User: A phenylalanine on one of the target's β-strands sits in the site this nanobody is modelled against. The target is a thiamine-binding protein domain-containing protein from Deferribacterales.

Target: MSAMVFFSATPIGKEESVSKYVARVVKKIKESGFNWQLTPMGTIVEGENLKEVLNVVADAVEELKDCNRISISIKIDYRRDRKSGLDKKVESVMSKIEK

Starting nanobody: QVQLQESGGGLVQAGGSLRLSCAASGSSFFITLMGWYRQAPGKQRELVAAITFNGKAVYANSVKGRFTISRDNAANTVYLQMNSLKPEDTAVYYCNVDARDFDFEEYDYWGQGTQVTVSS

The predicted pose of the binder on its target:
Amino acid sequence: MSAMVFFSATPIGKEESVSKYVARVVKKIKESGFNWQLTPMGTIVEGENLKEVLNVVADAVEELKDCNRISISIKIDYRRDRKSGLDKKVESVMSKIEK
Amino acid sequence: QVQLQESGGGLVQAGGSLRLSCAASGSSFFITLMGWYRQAPGKQRELVAAITFNGKAVYANSVKGRFTISRDNAANTVYLQMNSLKPEDTAVYYCNVDARDFDFEEYDYWGQGTQVTVSS
């Protein structure tokens, strides 16, 4: 199974800079051990279990305790019949090498 | 669309070193894997090394201990440091980037290739 989550979390009413809020969220994602990537458009988190990946996203957003209102967008590519995209690519590359 | 700009190839004597670089640019995508392949005359293109965003790297057995792949995530640039070069390393080296758009469609991009020639 593979769950790739693309999300952004935007505090409402905090207009000057969102970078410190993004940094807190990303720090929590880093600590989770899941594959992740920060992009200009949002954050990617990937794993095998959809619930676990979504729990990591939720936990990361909870680092914004000082924000009363947060707009969150989430898009998911969920594939039950394959491994995660990052791990599958590495495994596919290794299988072509032939040890 | 992703655009790839490769540099760093050339002619070097055996035992020498070269450093390849490949910068990926464009919008509306994210890169999942970057790497280097090579193709010697009369042979099939083979993987040399690949690296994930988080720094997990894999190497062909023939280059382990001599080549090091690294990436600069802020610049979307991958590097291949090639040390202790052998004539058998002579090939065209191709940058490869695996990317996705924000609808999760997968795209495979290849550089134009850069010649590496190792003389004995």
């Amino acid at each position: 199974m593979s769950a790739m989550v693309f999300f952004s979390a935007t505090p409402i009413g905090k207009e000057e800079s969102v970078s410190k809020y993004v940094a807190r969220v990303v720090k929590k994602i880093k600590e989770s051990g899941f594959n992740w990537q920060l992009t200009p458009m949002g954050t990617i988190v990937e794993g095998e279990n959809l619930k676990e990946v979504l729990n990591v996203v939720a936990d990361a957003v909870e680092e914004l305790k000082d924000c009363n209102r947060i707009s969150i967008s989430i898009k998911i590519d969920y594939r039950r019949d394959r491994k995660s995209g990052l791990d599958k690519k590495v495994e596919s590359v290794m299988s072509k090498i032939e040890k | 669309q992703v655009q790839l700009q490769e540099s760093g190839g050339g002619l070097v004597q055996a035992g020498g070193s070269l450093r390849l670089s490949c910068a990926a640019s464009g919008s509306s995508f994210f890169i999942t894997l970057m790497g280097w392949y090579r193709q010697a005359p009369g042979k099939q293109r083979e993987l040399v090394a690949a690296i994930t965003f988080n720094g997990k790297a894999v190497y062909a057995n023939s280059v382990k201990g001599r080549f090091t792949i690294s990436r600069d995530n802020a610049a979307n640039t991958v590097y291949l440091q090639m040390n202790s070069l052998k004539p058998e390393d002579t090939a065209v080296y191709y940058c490869n980037v695996d990317a996705r758009d924000f609808d999760f469609e997968e795209y495979d991009y290849w550089g134009q290739g850069t010649q590496v020639t190792v003389s004995s």

Reply: All structures and binding effects here are computed, not measured. Numbering is sequential along each chain, not an antibody scheme. Replacements are in the binder, and the residues they contact are the target's. The parent is the best design so far.

User: Leu33 in CDR1 rests on target Lys89, and Val58 in CDR2 on Val90. How would binding shift with p.Leu33Ile and p.Val58Arg?

Reply: It would probably not shift. Ile33 adds Gly85 and Leu86, and Arg58 forms a salt bridge with Asp87, without evident benefit.

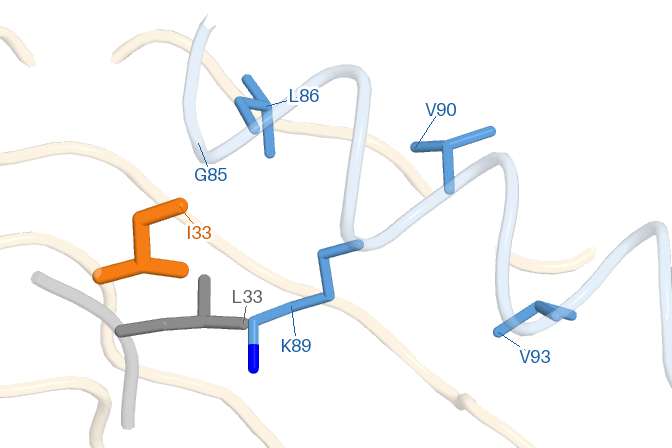
p.Leu33Ile near target Gly85, Leu86 and Lys89, with the old side chain gray, the new orange and the target blue. Dashes in these pictures mark polar contacts in a single prediction; the text counts only contacts that most of the models share.

User: Phe30 in CDR1 touches target Met4 and Ile44. Does a mutant with p.Phe30Leu, p.Leu33Tyr and p.Val58Ile retain less affinity than the parent?

Reply: No, predicted affinity is about the same. Tyr33 hydrogen-bonds to Asn35, Glu46 and Gly85, and Ile58 moves to Leu86. Leu30 loses Met4 and the binder's Ile31 loses a backbone hydrogen bond, so gains and losses may cancel.

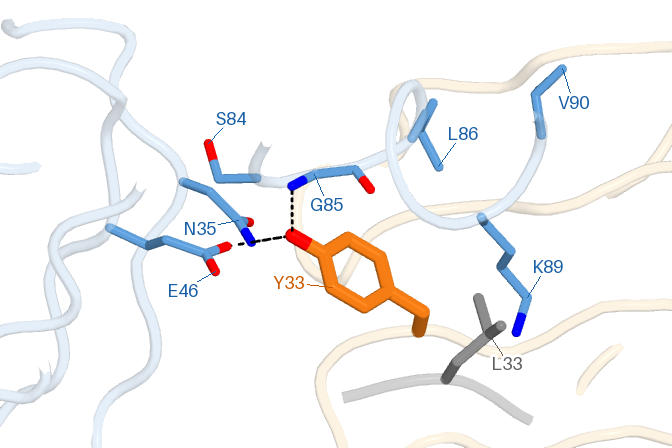
p.Leu33Tyr beside target Asn35, Glu46 and Gly85.

User: That Ile31 bond goes to target Gln37, while Phe104 in CDR3 lies against Met4, Phe6 and Lys75 through Asp77. What happens with p.Ile31Met, p.Val58Ala and p.Phe104Tyr?

Reply: Predicted binding gets weaker, and no reliable pose emerges. The added hydroxyl may suit that patch poorly, but any of the three could be responsible.

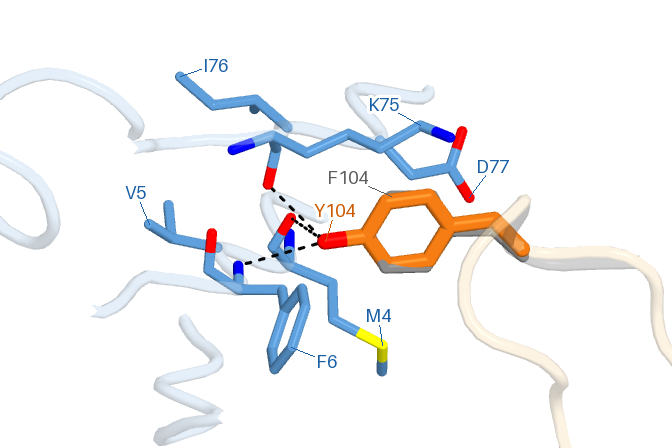
p.Phe104Tyr with target Met4, Phe6 and Lys75.

User: In CDR2, Thr52 has no lasting contact and Phe53 touches target Trp36 and Gln37. Do p.Thr52Leu and p.Phe53Trp leave binding intact?

Reply: Yes, essentially untouched in the model. Leu52 reaches Leu86 and Val90, and Trp53 adds Asn35, Ile44 and Leu86, but the binder's Leu33 leaves Lys89, perhaps offsetting this.

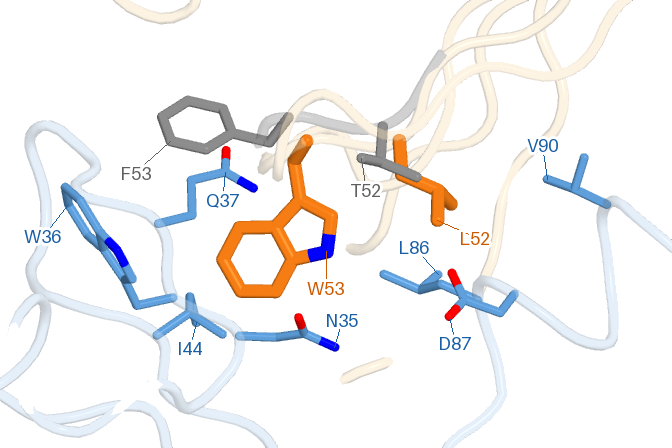
p.Thr52Leu and p.Phe53Trp near target Trp36, Leu86 and Val90.

User: Asp98 in CDR3 pairs with target Lys89. Does combining p.Leu33Ala, p.Val58Asn and p.Asp98Glu give tighter binding?

Reply: No, predicted binding is essentially unchanged. The pose shifts and Glu98 meets Ser92 and Lys96, apparently trading one lysine for another along the helix.

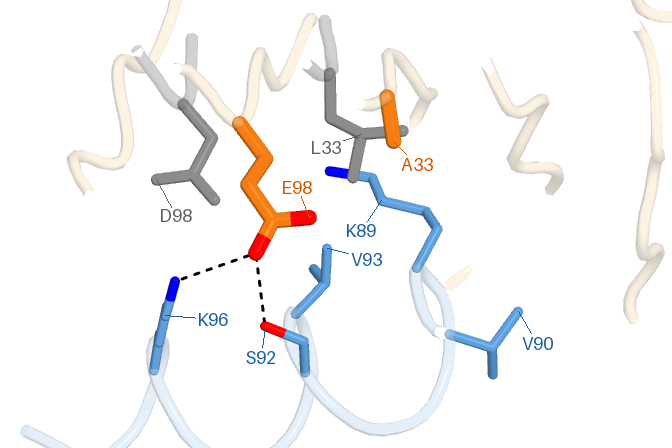
p.Asp98Glu and p.Leu33Ala near target Lys89, Ser92 and Lys96.

User: The parent still has Val58 on target Val90 and Phe104 on the strands. How would binding shift with p.Val58Arg and p.Phe104Leu?

Reply: It would probably strengthen, making this the new parent. Arg58 touches Leu86 and pairs with Asp87, while Leu104 keeps every old partner except Met4. The binder's Asp98 and Glu106 gain salt bridges to Lys88 and Arg79. Arg58 brought no gain alongside Ile33, which hints that the smaller leucine matters, though neither replacement is isolated.

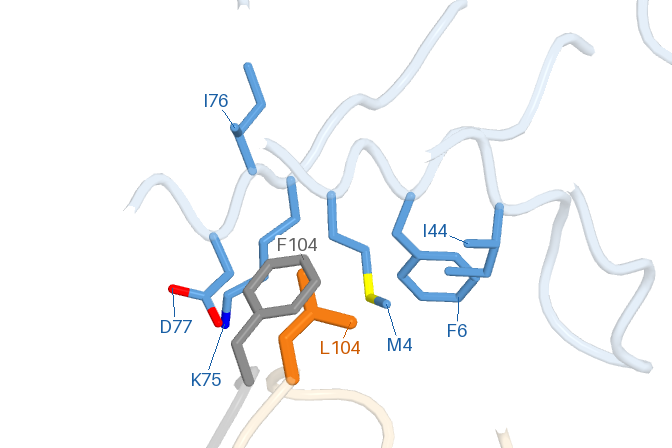
p.Phe104Leu against target Phe6, Lys75, Ile76 and Asp77.

User: Thr32 in CDR1 only grazes target Met4 and Gln37. Does the p.Thr32Tyr mutant retain less affinity?

Reply: No, it is expected to retain about the same. The ring lies against both, adds Ile44 and hydrogen-bonds to Glu46. The contacts don't explain why this brings no gain.

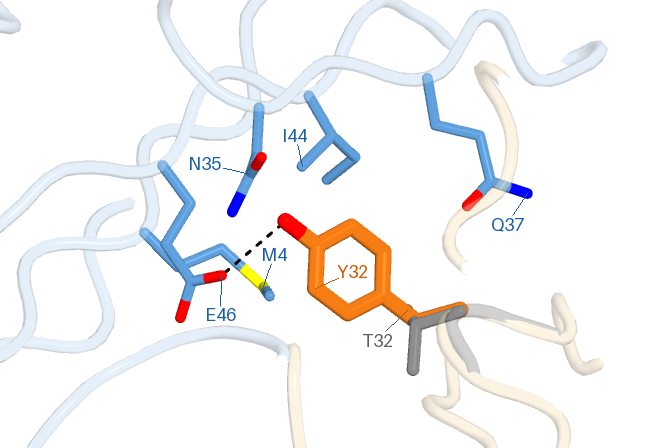
p.Thr32Tyr among target Met4, Gln37, Ile44 and Glu46.

User: Asp103 in CDR3 forms a salt bridge with target Lys75. What happens if we go with p.Asp103Pro?

Reply: Modelled binding gets weaker. Proline touches Phe6 and Lys75 but cannot pair with the lysine's charge, and its ring may also constrain the loop unfavorably.

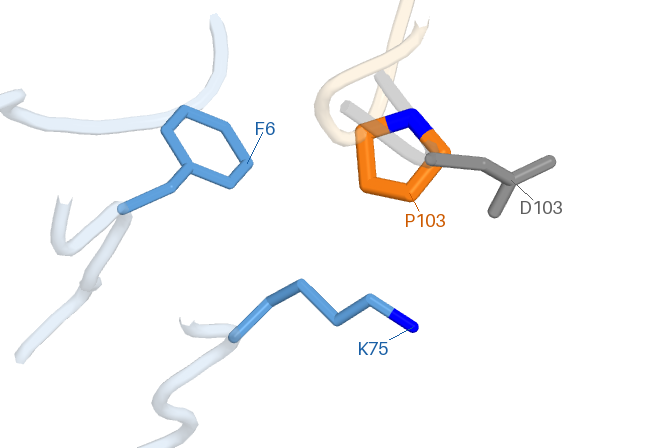
p.Asp103Pro beside target Phe6 and Lys75.

User: In this parent, Phe53 rests only on target Gln37. Does p.Phe53Trp alone leave binding intact?

Reply: Yes, and predicted binding improves, so it is carried forward. The larger indole spans Trp36, Gln37 and Leu38, probably covering more of the strand. Its earlier neutral showing came with Leu52 and a different parent.

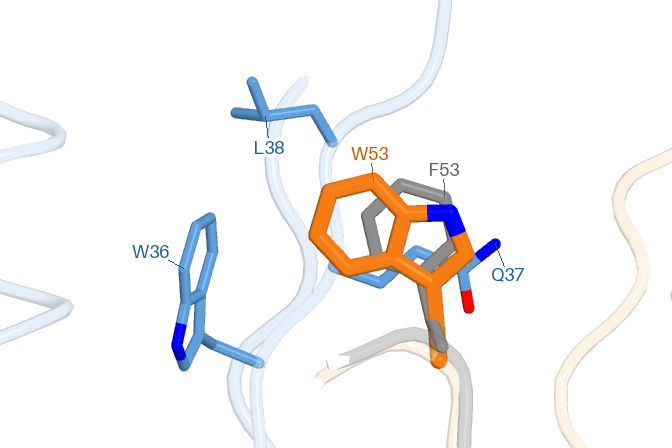
p.Phe53Trp along target Trp36, Gln37 and Leu38.

User: Thr32 still just brushes target Met4 and Gln37. Does the p.Thr32Leu mutant bind more tightly?

Reply: No, predicted binding is far weaker. Leucine contacts Met4 and Ile44, which doesn't account for the drop. Size alone seems unlikely, since the previous parent tolerated tyrosine, though only leucine lacks a hydroxyl.

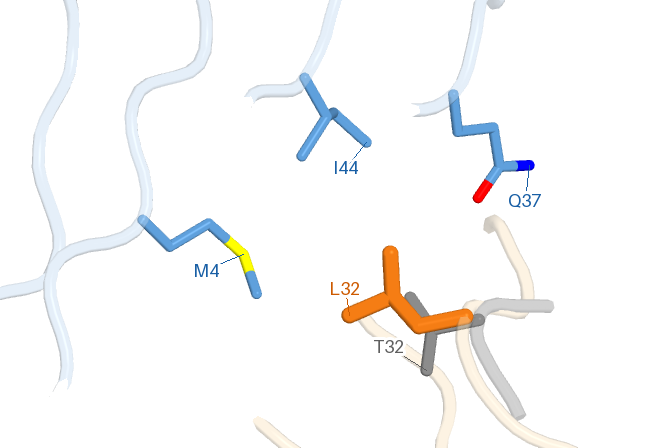
p.Thr32Leu near target Met4, Gln37 and Ile44.

User: Phe102 in CDR3 lies on target Phe6 and Met41, and Leu104 on Phe6 and Lys75 through Asp77. How would binding shift with p.Phe102Arg and p.Leu104Met?

Reply: It would likely weaken. Arg102 loses Phe6, and Met104 gains Met4 but gives up Ile76 and Asp77. Swapping a ring for a charge on this nonpolar surface plausibly contributes.

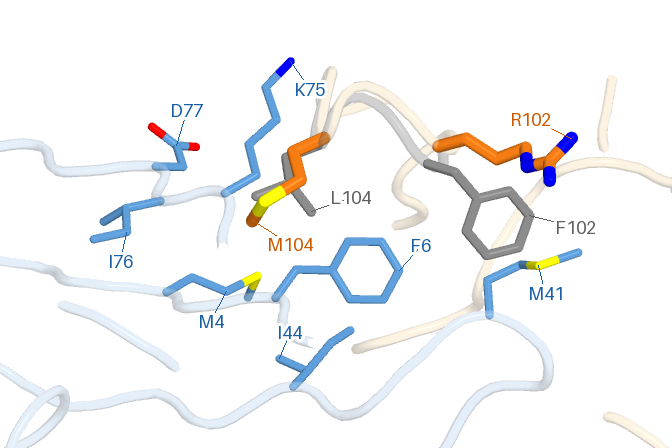
p.Phe102Arg and p.Leu104Met around target Phe6, Met41 and Lys75.

User: Phe30 now touches target Thr39 and Ile44, and Asn54 in CDR2 touches Trp36. Does a mutant with p.Phe30Ile, p.Asn54Ser and p.Phe102Tyr retain less affinity?

Reply: No, it is predicted to hold more, and it becomes the parent. Ile30 adds Phe6, Ser54 and Tyr102 keep their predecessors' partners, and the binder's Leu33 gains Leu86. Closer packing around Phe6 may help, but the credit can't be divided.

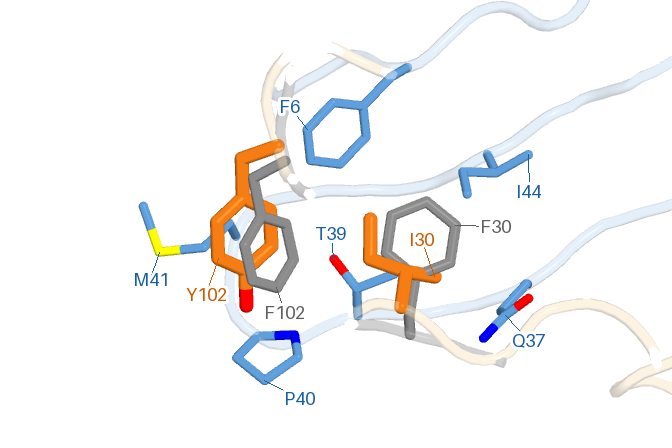
p.Phe30Ile and p.Phe102Tyr around target Phe6, Thr39, Met41 and Ile44.

User: Trp53 covers target Trp36 through Leu38. What happens with p.Trp53His?

Reply: Predicted binding gets weaker. Histidine reaches only Gln37, and the binder's Ser54 and Leu33 lose Trp36 and Leu86. As with phenylalanine, a smaller ring seems to cover too little.

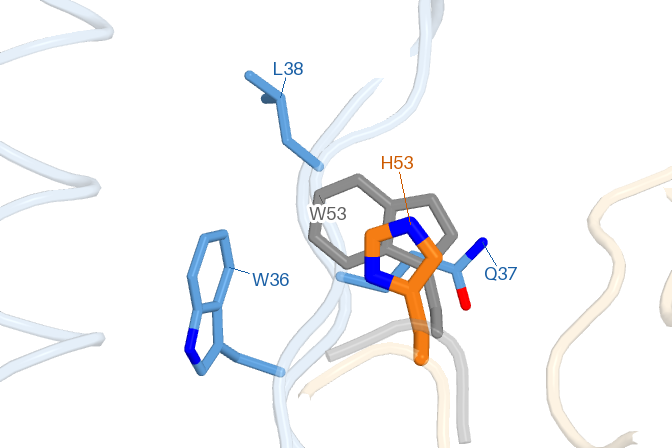
p.Trp53His beside target Trp36, Gln37 and Leu38.

User: Tyr102 and Leu104 both rest on target Phe6. Do p.Tyr102Phe and p.Leu104Arg leave binding intact?

Reply: No, predicted binding is severely impaired, with no trustworthy pose. Earlier parents carried Phe102, so suspicion falls on Arg104, which would put a positive charge beside Phe6 and Lys75.

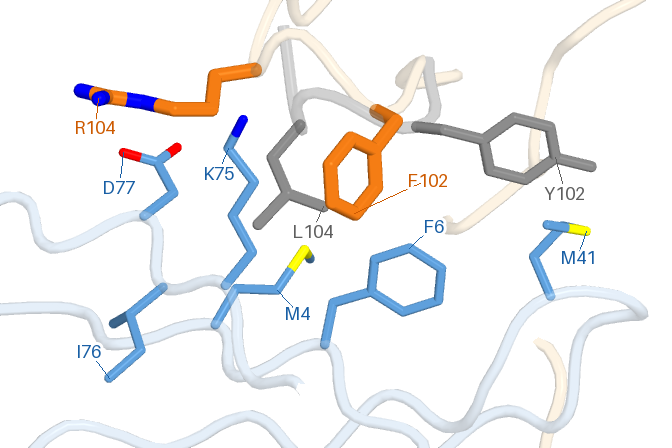
p.Tyr102Phe and p.Leu104Arg laid onto the parent's pose near target Phe6, Met41 and Lys75.

User: Asn96 in CDR3 hydrogen-bonds to target Lys89. Does a mutant with p.Asn96Asp and p.Leu104Tyr bind more tightly?

Reply: No, binding is predicted to be far weaker, and the model cannot place the binder reliably. Both mutants with Tyr104 behave this way, suggesting a poor fit for its hydroxyl, though each carries other replacements.

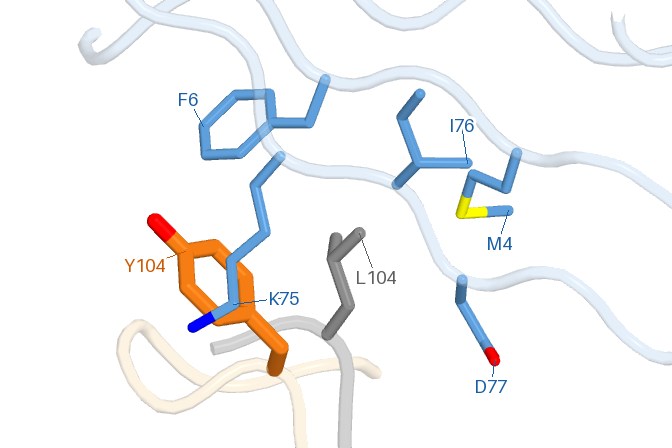
p.Leu104Tyr laid onto the parent's pose near target Phe6, Lys75 and Asp77.

User: Ser54 sits against target Trp36. How would binding shift with p.Ser54Asp?

Reply: It would probably stay level, so serine remains. Aspartate keeps the Trp36 contact, suggesting that this position accepts different small polar side chains.

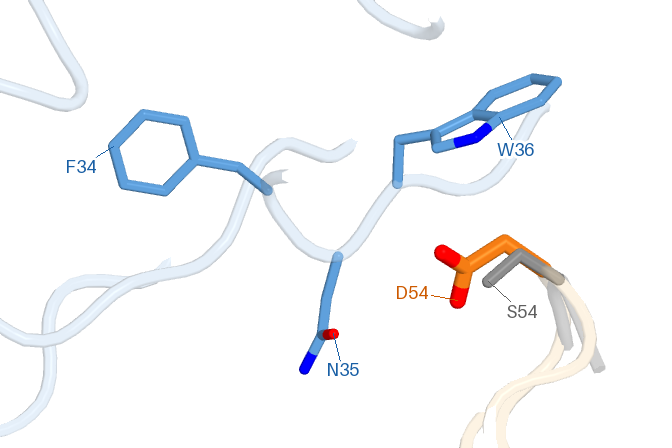
p.Ser54Asp beside target Asn35 and Trp36.

User: Ile31 bonds to target Gln37 through its backbone, and Trp53 lies along that strand. Does a mutant with p.Ile31Asn and p.Trp53Gln retain less affinity?

Reply: Yes, far less in the prediction. Asn31 keeps the backbone bond, touches Met4 and Ile44 and hydrogen-bonds to Glu46, but Gln53 contacts only Gln37. Losing the indole probably hurts, as with histidine, and Asn31 may contribute too.

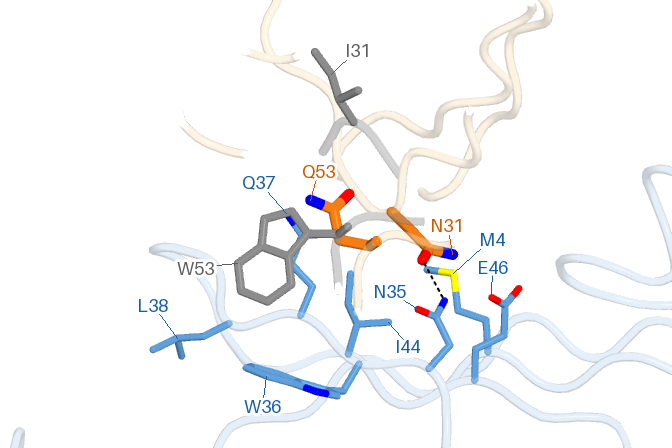
p.Ile31Asn and p.Trp53Gln near target Trp36, Gln37 and Glu46.

User: Ser54 touches target Trp36, and Asp98 pairs with both Lys88 and Lys89. What happens with p.Ser54Gly and p.Asp98Ser?

Reply: Computed binding gets weaker. Gly54 hardly reaches Trp36, and Ser98 offers just a hydrogen bond to Lys89. The lost charge pairing is a likely cause, though glycine may share the blame.

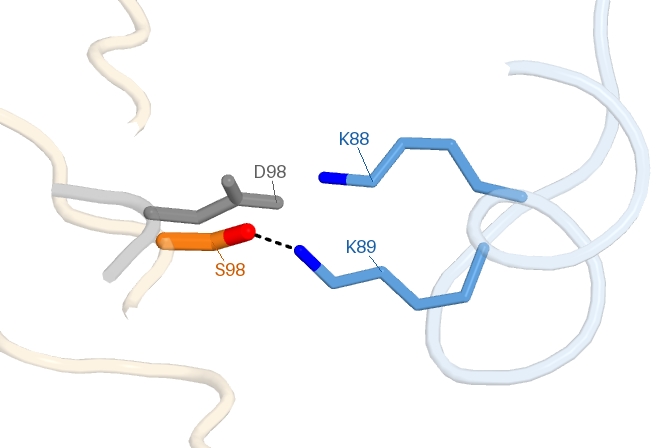
p.Asp98Ser beside target Lys88 and Lys89.

User: Ile30 touches target Phe6, Thr39 and Ile44, and Leu33 touches Gly85, Leu86 and Lys89. Arg100 in CDR3 rests on Met4 and pairs with Asp77, close to the like-charged Arg82. Do p.Ile30Val, p.Leu33Phe and p.Arg100Thr leave binding intact?

Reply: No, they greatly impair predicted binding. Phe33 adds Glu46, but Val30 trades Phe6 for Gln37, Thr100 loses the salt bridge, and the binder's Trp53 leaves Leu38. These losses may add up.

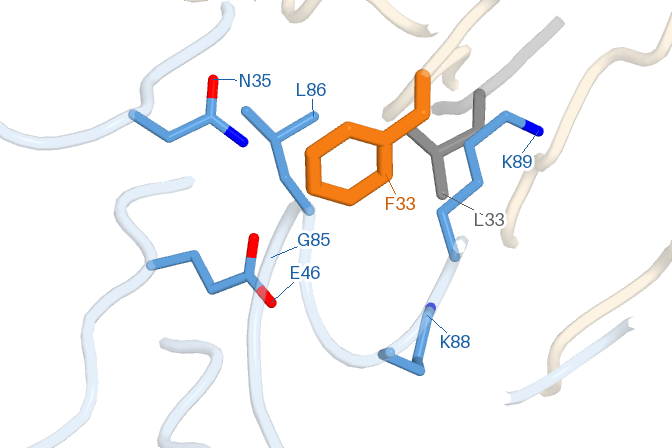
p.Leu33Phe near target Glu46, Leu86 and Lys89.

User: Which design comes out best overall?

Reply: The current parent, with p.Phe30Ile, p.Phe53Trp, p.Asn54Ser, p.Val58Arg, p.Phe102Tyr and p.Phe104Leu. It has a confidently modelled interface and is predicted to bind far better than the start.

Final nanobody: QVQLQESGGGLVQAGGSLRLSCAASGSSFIITLMGWYRQAPGKQRELVAAITWSGKARYANSVKGRFTISRDNAANTVYLQMNSLKPEDTAVYYCNVDARDYDLEEYDYWGQGTQVTVSS

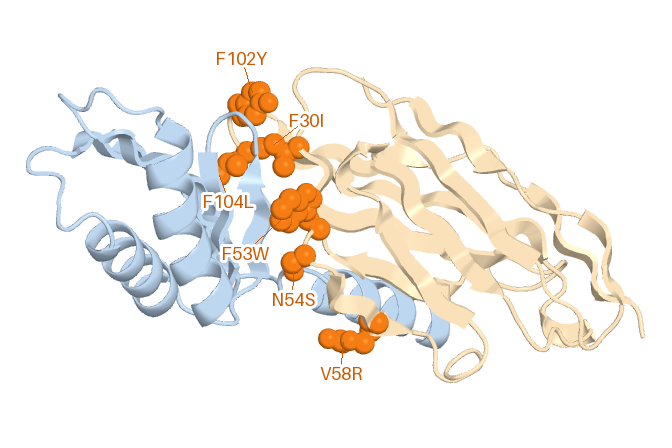
The final complex, with the target pale blue, the binder pale orange and side chains that differ from the start as orange spheres.

User: What does this target want from a binder?

Reply: The predictions favor nonpolar packing around target Phe6, from isoleucine at binder position 30, an aromatic ring at 102 and leucine at 104. They favor tryptophan at 53 along target Trp36 through Leu38, with a small polar neighbor at 54. Around these, the best design pairs binder Arg58 with target Asp87, Asp98 with Lys88 and Lys89, Arg100 with Asp77, and Asp103 with Lys75.

Single replacements argue against histidine at 53, leucine at 32 and proline at 103. Combined ones warn, less certainly, against arginine at 102, arginine or tyrosine at 104, and removing the charge at 98 or 100. Extra contacts from positions 32 and 33 bring no predicted gain in these mutants, so covering more of the target is not enough on its own.